Reading the surface of a STAS domain with a minibinder

A phenylalanine on a loop is the landmark of this site, the one aromatic side chain on a mostly helical surface of leucines, small residues and arginines. It belongs to our target, a STAS domain-containing protein from Geodermatophilaceae. The structures and binding effects described here all came from computation, and none was measured.

Target sequence: MTSPRPLDPAVPGRGEGTTGPAVTTPADPAVLAPGAEIVLTVALPHGSITVDDGVLVLTGDVDTRLCRTWTAQRPPALDVHAVDAREVTFLGSPGLALLAELAEERGTRLPLWATDRAVLRPLRVTGLDRLFDVHRPD

Starting binder, 88 residues: NKEKEKFKLALQFYKLFKKYQSAPPSERKDILKQMKQVAFSSEDIMPDYDDAFWELLEEKDDDEIDALLTNDDNDDELFDKIIKIKKR

Predicted starting complex, target first:
Amino acid sequence: MTSPRPLDPAVPGRGEGTTGPAVTTPADPAVLAPGAEIVLTVALPHGSITVDDGVLVLTGDVDTRLCRTWTAQRPPALDVHAVDAREVTFLGSPGLALLAELAEERGTRLPLWATDRAVLRPLRVTGLDRLFDVHRPD
Amino acid sequence: NKEKEKFKLALQFYKLFKKYQSAPPSERKDILKQMKQVAFSSEDIMPDYDDAFWELLEEKDDDEIDALLTNDDNDDELFDKIIKIKKR
Repeated sequence: MTSPRPLDPAVPGRGEGTTGPAVTTPADPAVLAPGAEIVLTVALPHGSITVDDGVLVLTGDVDTRLCRTWTAQRPPALDVHAVDAREVTFLGSPGLALLAELAEERGTRLPLWATDRAVLRPLRVTGLDRLFDVHRPD
Repeated sequence: NKEKEKFKLALQFYKLFKKYQSAPPSERKDILKQMKQVAFSSEDIMPDYDDAFWELLEEKDDDEIDALLTNDDNDDELFDKIIKIKKR
């Protein structure tokens, strides 16, 4: 009768929880840093506003309800260095005001990605395209 | 009438935005506060007016847009045009 021993060698050995290598990967310090995670998301059926790794990501219909919900839930200090509006299908007046407020808070021209005319037209009409560094397709 | 009052609210937002663009830094935060107040004041109104304004203004150059948004002389004509676009 061979003694069947319980084996648990795979539990920690080189796992993530006890691995010394996680300490030795300097590029990985951001893995556990707060700035490496999605900080806040406000989502409605038709659109969303998200801060993801310092990027303000807008999607869908950026209307009054979405912007009001965002304003009520956003932190007082928002560390954003870019805006991604490539998935926006409608950018209403409250969204334009939100972007103007961001530009005023940051005091510099942040990069802003936009592709749809539904975003580019309101940016041009209001002159908000001069407060951001707008990146378009082509 | 009530439709004209709704139009005036929507138009006020765009006029405030033009004022914001040309304002000295000391005035910008107050203008921005007014813009937010107007934009958030009527969620059932602004989307239709925004779309109609963008359709009307898409074909105009920057000088034409500035002229329309920096004085009140054209407001009645703008109302007539915007209402036709919304009606479609």

In the starting model, the binder's first helix lay against target Leu96, Thr126 and Leu128. Its second ran past Glu101 and Pro94 toward Arg68, and its third covered that landmark, Phe90, along with Arg121 and Val125. Each trial made substitutions in the best design so far, which we will call the reference.

The first trial changed Tyr20 to Asn in the first helix and Arg28 to Ala in the second. The binder bearing both was predicted to underperform the reference. Asparagine kept the tyrosine's hydrogen bond to target Glu104, and position 28 only grazed that glutamate before and after, but binder Leu32 lost its packing against target Glu101. Smaller side chains may have left this edge less supported, though neither substitution could be blamed alone.

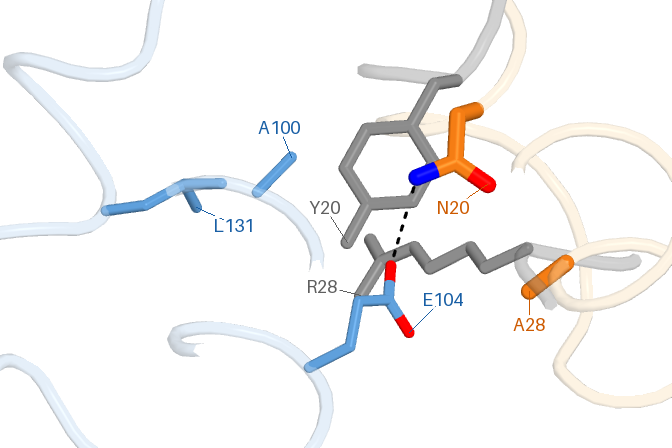
Tyr20 to Asn and Arg28 to Ala near target Ala100, Glu104 and Leu131, with old side chains gray, new ones orange and target residues blue. In every panel, a dashed line is a polar contact in that particular model; the text follows the consensus of the predictions, so the two can differ.

Pro25 to Ser, in the second helix, left predicted binding unchanged. Neither residue made lasting contact with the target, which probably explains the tolerance.

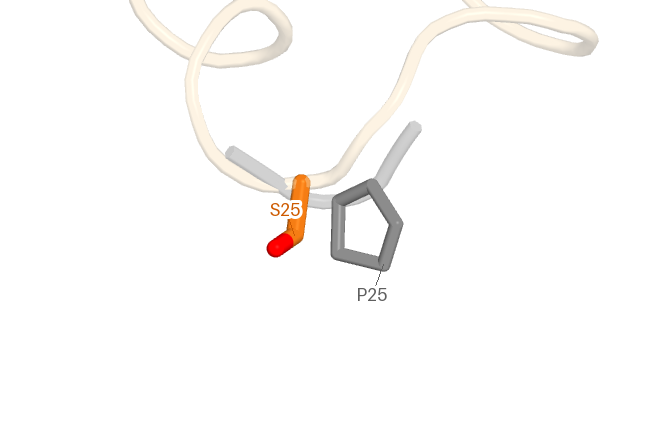
Pro25 to Ser, with no target residue near enough to be drawn.

Phe13 to Met, in the first helix, came out of the modelling as probably neutral. The ring had rested on target Ser93 and Leu96, whereas methionine kept only Ser93. Nearby contacts were traded, with binder Phe17 exchanging target Ala100 for Ala97 and binder Tyr20 reaching Leu131, so gains may have offset losses.

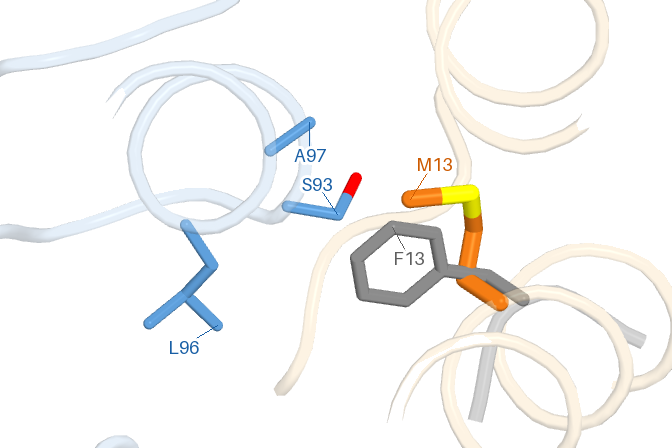
Phe13 to Met beside target Ser93, Leu96 and Ala97.

Changing Lys36 to His, in the second helix, gave an equally good binder in the prediction. Lysine had packed against target Glu101 and formed a salt bridge with it, and histidine offered a hydrogen bond instead. A polar partner seemed sufficient there, even without a full positive charge.

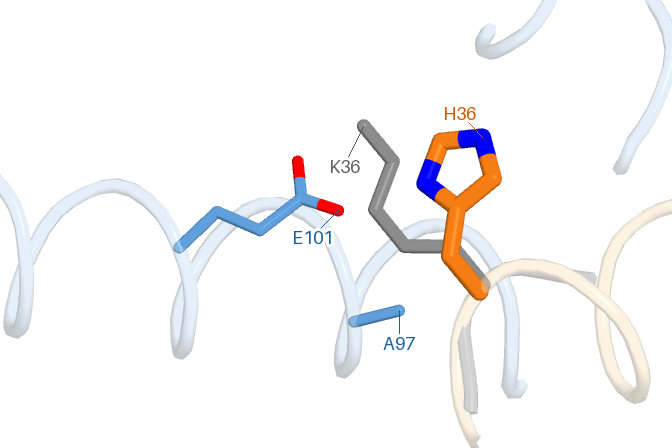
Lys36 to His beside target Ala97 and Glu101.

Consider next Glu58 to Trp, in the third helix, which left computed binding about where it was. The glutamate's salt bridges to target Arg117 and Arg121 gave way to packing against Arg121 and Arg124. Arginine can pair with an acid or lie against an aromatic ring, and one interaction plausibly paid for the other.

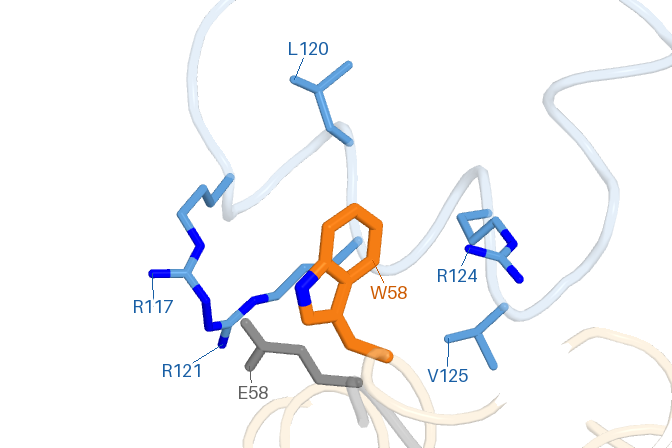
Glu58 to Trp among target Arg117, Leu120, Arg121, Arg124 and Val125.

The binder bearing Lys29 to Tyr, in the second helix, outperformed the reference in the prediction and took its place. Lysine had merely brushed target Glu104, and tyrosine made no persistent contact. Binder Leu32 gained packing on Glu104, but it had done so in the neutral trials at positions 13 and 36 too. The contacts did not explain this gain.

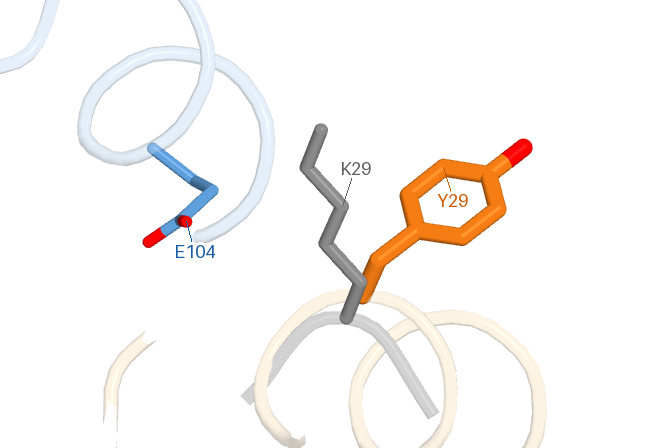
Lys29 to Tyr near target Glu104.

Leu57 to Ser, in the third helix, weakened predicted binding. Leucine had packed on target Val125, while the short, polar serine hardly reached it or Arg121. Binder Asp51 also lost its salt bridge to Arg121, and binder Trp54 came away from Phe90 and Gly92. Losing a hydrophobic contact apparently loosened the neighbouring ones.

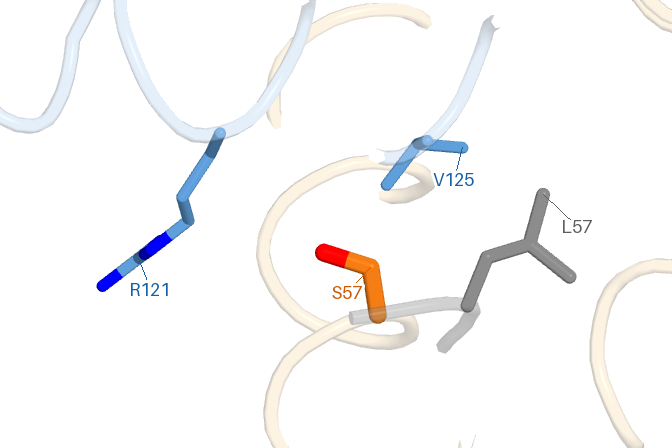
Leu57 to Ser beside target Arg121 and Val125.

Ser41 to Asp, in the second helix, was judged likely to bind far worse. Serine had only skimmed target Arg68, and aspartate found no stable partner despite that nearby positive charge. Binder Phe40 picked up target Thr64, while Trp54 again lost Phe90 and Gly92. Aspartate is poorly suited to helices and may have disturbed the binder's shape, but the local contacts did not account for so large a drop.

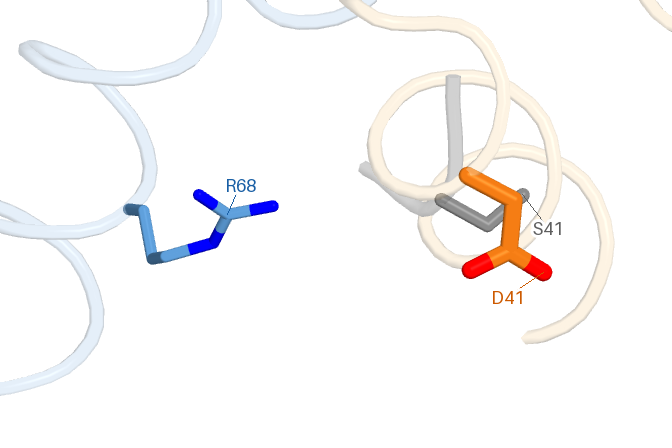
Ser41 to Asp near target Arg68.

Swapping in two third-helix substitutions, Glu55 to Asp and Leu57 to Tyr, left a much weaker binder in the model. Position 55 lost its marginal touch on target Arg121, while tyrosine still packed on Val125. Binder Trp54 traded Phe90 and Gly92 for Arg117, and binder Glu58 stopped packing on Arg121. The bulkier ring may have displaced the helix, although the aspartate could have contributed as well.

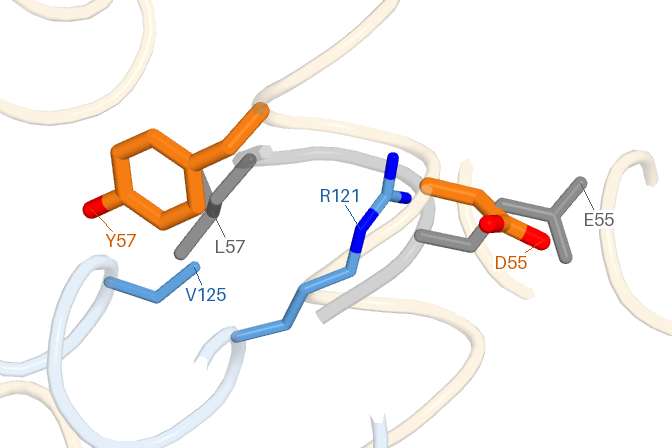
Glu55 to Asp and Leu57 to Tyr beside target Arg121 and Val125.

Now take Asp51 to Glu, also in the third helix, which improved predicted binding and joined Tyr29 in the reference. Aspartate had formed a salt bridge with target Arg121; glutamate instead packed on Phe90, and binder Tyr20 gained packing on Glu104. The extra methylene kept the charge while adding reach and a greater preference for helices, either of which might have helped.

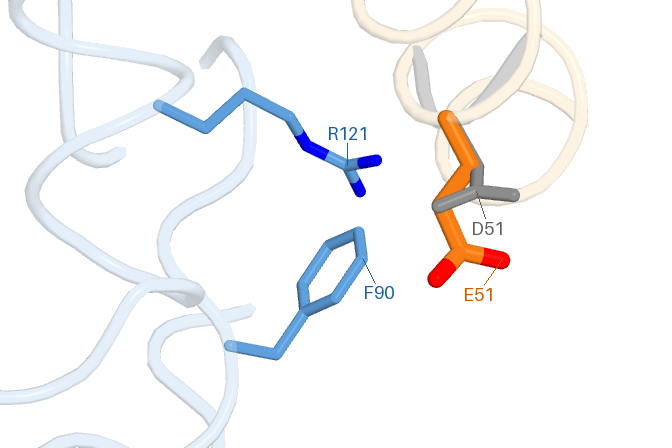
Asp51 to Glu with target Phe90 and Arg121.

With Lys60 to Leu, in the loop after the third helix, the binder was predicted to fall far below the reference. A backbone hydrogen bond to target Arg124 disappeared, and leucine made no regular contact. Binder Trp54 gained Leu96 and Thr126, while binder Tyr14, Tyr20 and Glu43 each lost packing. Since a backbone bond needs no particular side chain, the likely cause was a change in the loop's shape or the binder's seating.

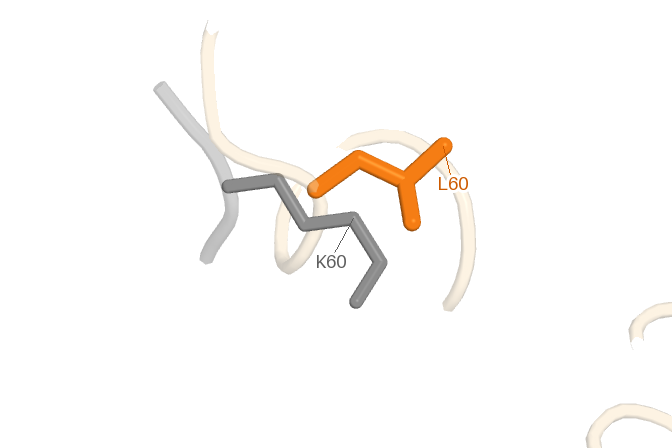
Lys60 to Leu, with the old binder laid onto the new pose and no target residue close enough to draw.

Phe13 to Tyr and Phe17 to Asn, together in the first helix, made no clear difference to modelled binding. Tyrosine lost target Leu96 but stayed on Ser93 and added a hydrogen bond to its backbone. Asparagine gave up packing on Leu96, Ala100, Thr126 and Leu128 for a hydrogen bond to the Thr126 backbone. These bonds, with binder Tyr20 settling on Leu128 and Leu131, may have compensated for the lost hydrophobic contact.

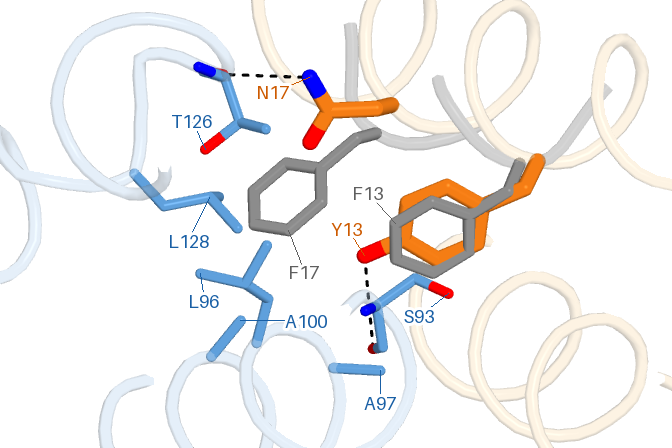
Phe13 to Tyr and Phe17 to Asn among target Ser93, Leu96, Ala97, Ala100, Thr126 and Leu128.

Phe17 to Met in the first helix, paired with Trp54 to Phe in the third, was assessed as a probable gain in binding, and both were carried forward. Methionine kept target Leu96, Ala100 and Leu128 but released Thr126. Phenylalanine kept Gly92, Arg121, Pro122 and Val125, exchanging Phe90 and Leu91 for Leu96, and binder Asp50 gained Gly92. Slimmer hydrophobic residues may have fitted better around Leu96, though the credit belonged to the pair. Contact between position 54 and Phe90 was evidently dispensable.

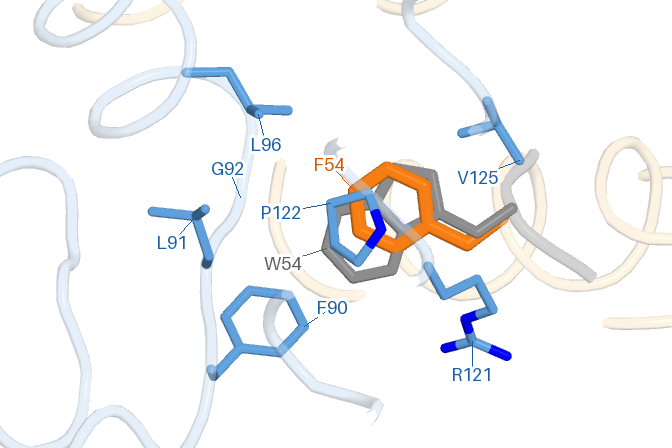
Trp54 to Phe among target Phe90, Leu91, Gly92, Leu96, Arg121, Pro122 and Val125.

Putting in Phe40 to Ser, in the second helix, yielded a binder expected to be about as good as the reference. The ring had covered target Thr64, Cys67, Arg68 and Pro94, with a backbone hydrogen bond to Arg68, while serine scarcely met Thr64 and Arg68. That extensive contact apparently contributed little on balance.

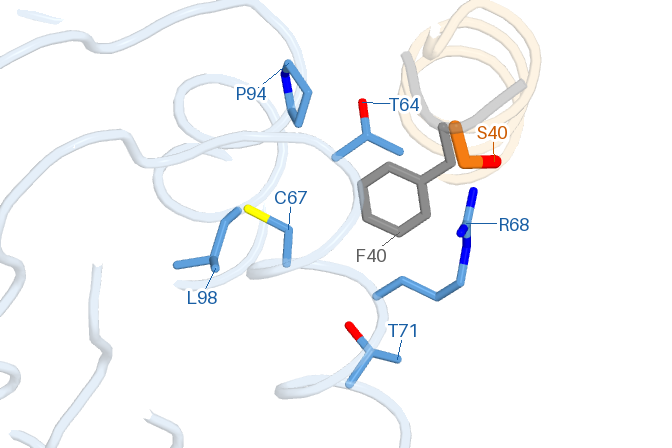
Phe40 to Ser near target Thr64, Cys67, Arg68, Thr71, Pro94 and Leu98.

Consider Leu57 to Gln, back in the third helix, which worsened computed binding. Glutamine still packed on target Val125, and binder Glu58 gained a salt bridge to Arg124, but binder Met17 lost Ala100, Tyr20 lost its packing on Glu104, and Phe54 lost Arg121. Alongside serine and tyrosine, this suggested that touching Val125 was not enough, and that leucine's compact, nonpolar shape mattered.

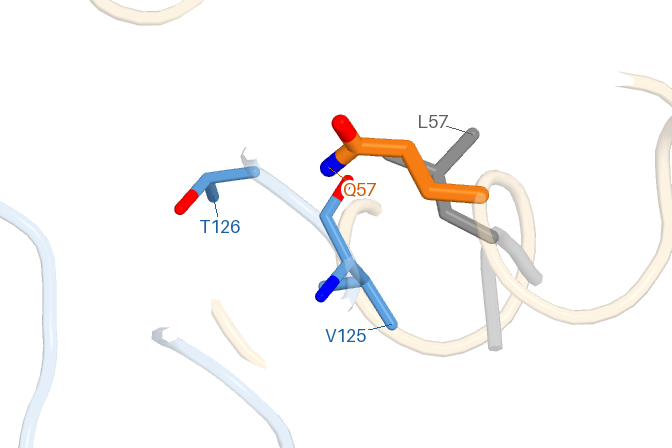
Leu57 to Gln beside target Val125 and Thr126.

The binder bearing Ala39 to Tyr, in the second helix, performed like the reference in the prediction. Tyrosine kept alanine's contacts with target Ser93 and Pro94 and added Thr64 and Ala97. Meanwhile binder Phe13, Lys36 and Phe40 lost packing on Leu96, Glu101 and Cys67, respectively, so the ring seemed to gain at its neighbours' expense.

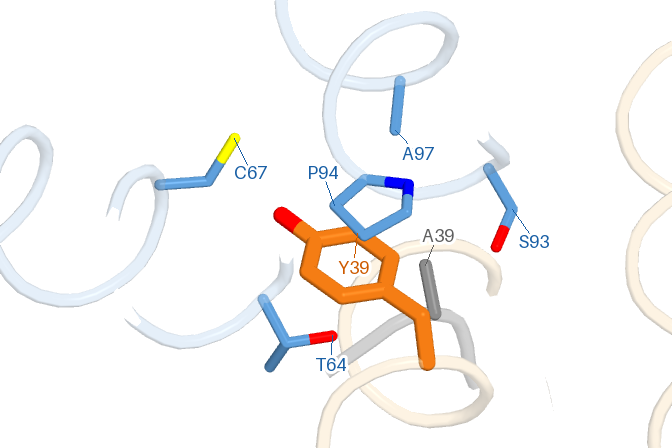
Ala39 to Tyr among target Thr64, Cys67, Ser93, Pro94 and Ala97.

The best design overall thus carried Phe17 to Met, Lys29 to Tyr, Asp51 to Glu and Trp54 to Phe. It was predicted to bind far better than the start, with a confidently modelled interface in which Glu51 formed a salt bridge to target Arg121 rather than packing on Phe90.

Final binder: NKEKEKFKLALQFYKLMKKYQSAPPSERYDILKQMKQVAFSSEDIMPDYDEAFFELLEEKDDDEIDALLTNDDNDDELFDKIIKIKKR

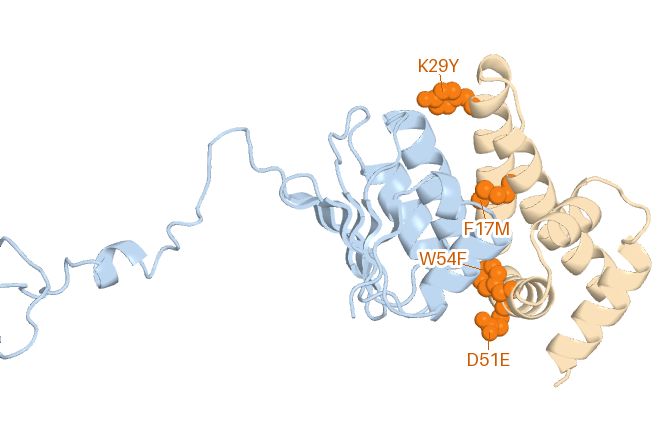
The whole final complex, with the target pale blue, the binder pale orange and side chains that differ from the start as orange spheres.

So what did this target want? The predictions favored medium-sized hydrophobic side chains over target Leu96, Pro122, Val125 and Leu128: binder Met17 and Phe54 as a pair, and Leu57. Around them, binder Asp50 hydrogen-bonded to target Ser93, Glu51, Glu58 and Asp62 met the target's arginines, and the Lys60 backbone held Arg124. Glutamate was preferred to aspartate at 51, and tyrosine to lysine at 29 for reasons that stayed unclear. Binder positions 13, 25, 36, 39, 40 and 58 tolerated the replacements tried. The predictions argued against polar residues at 57, aspartate at 41, leucine at 60, and the pairings of Asn20 with Ala28 and Asp55 with Tyr57.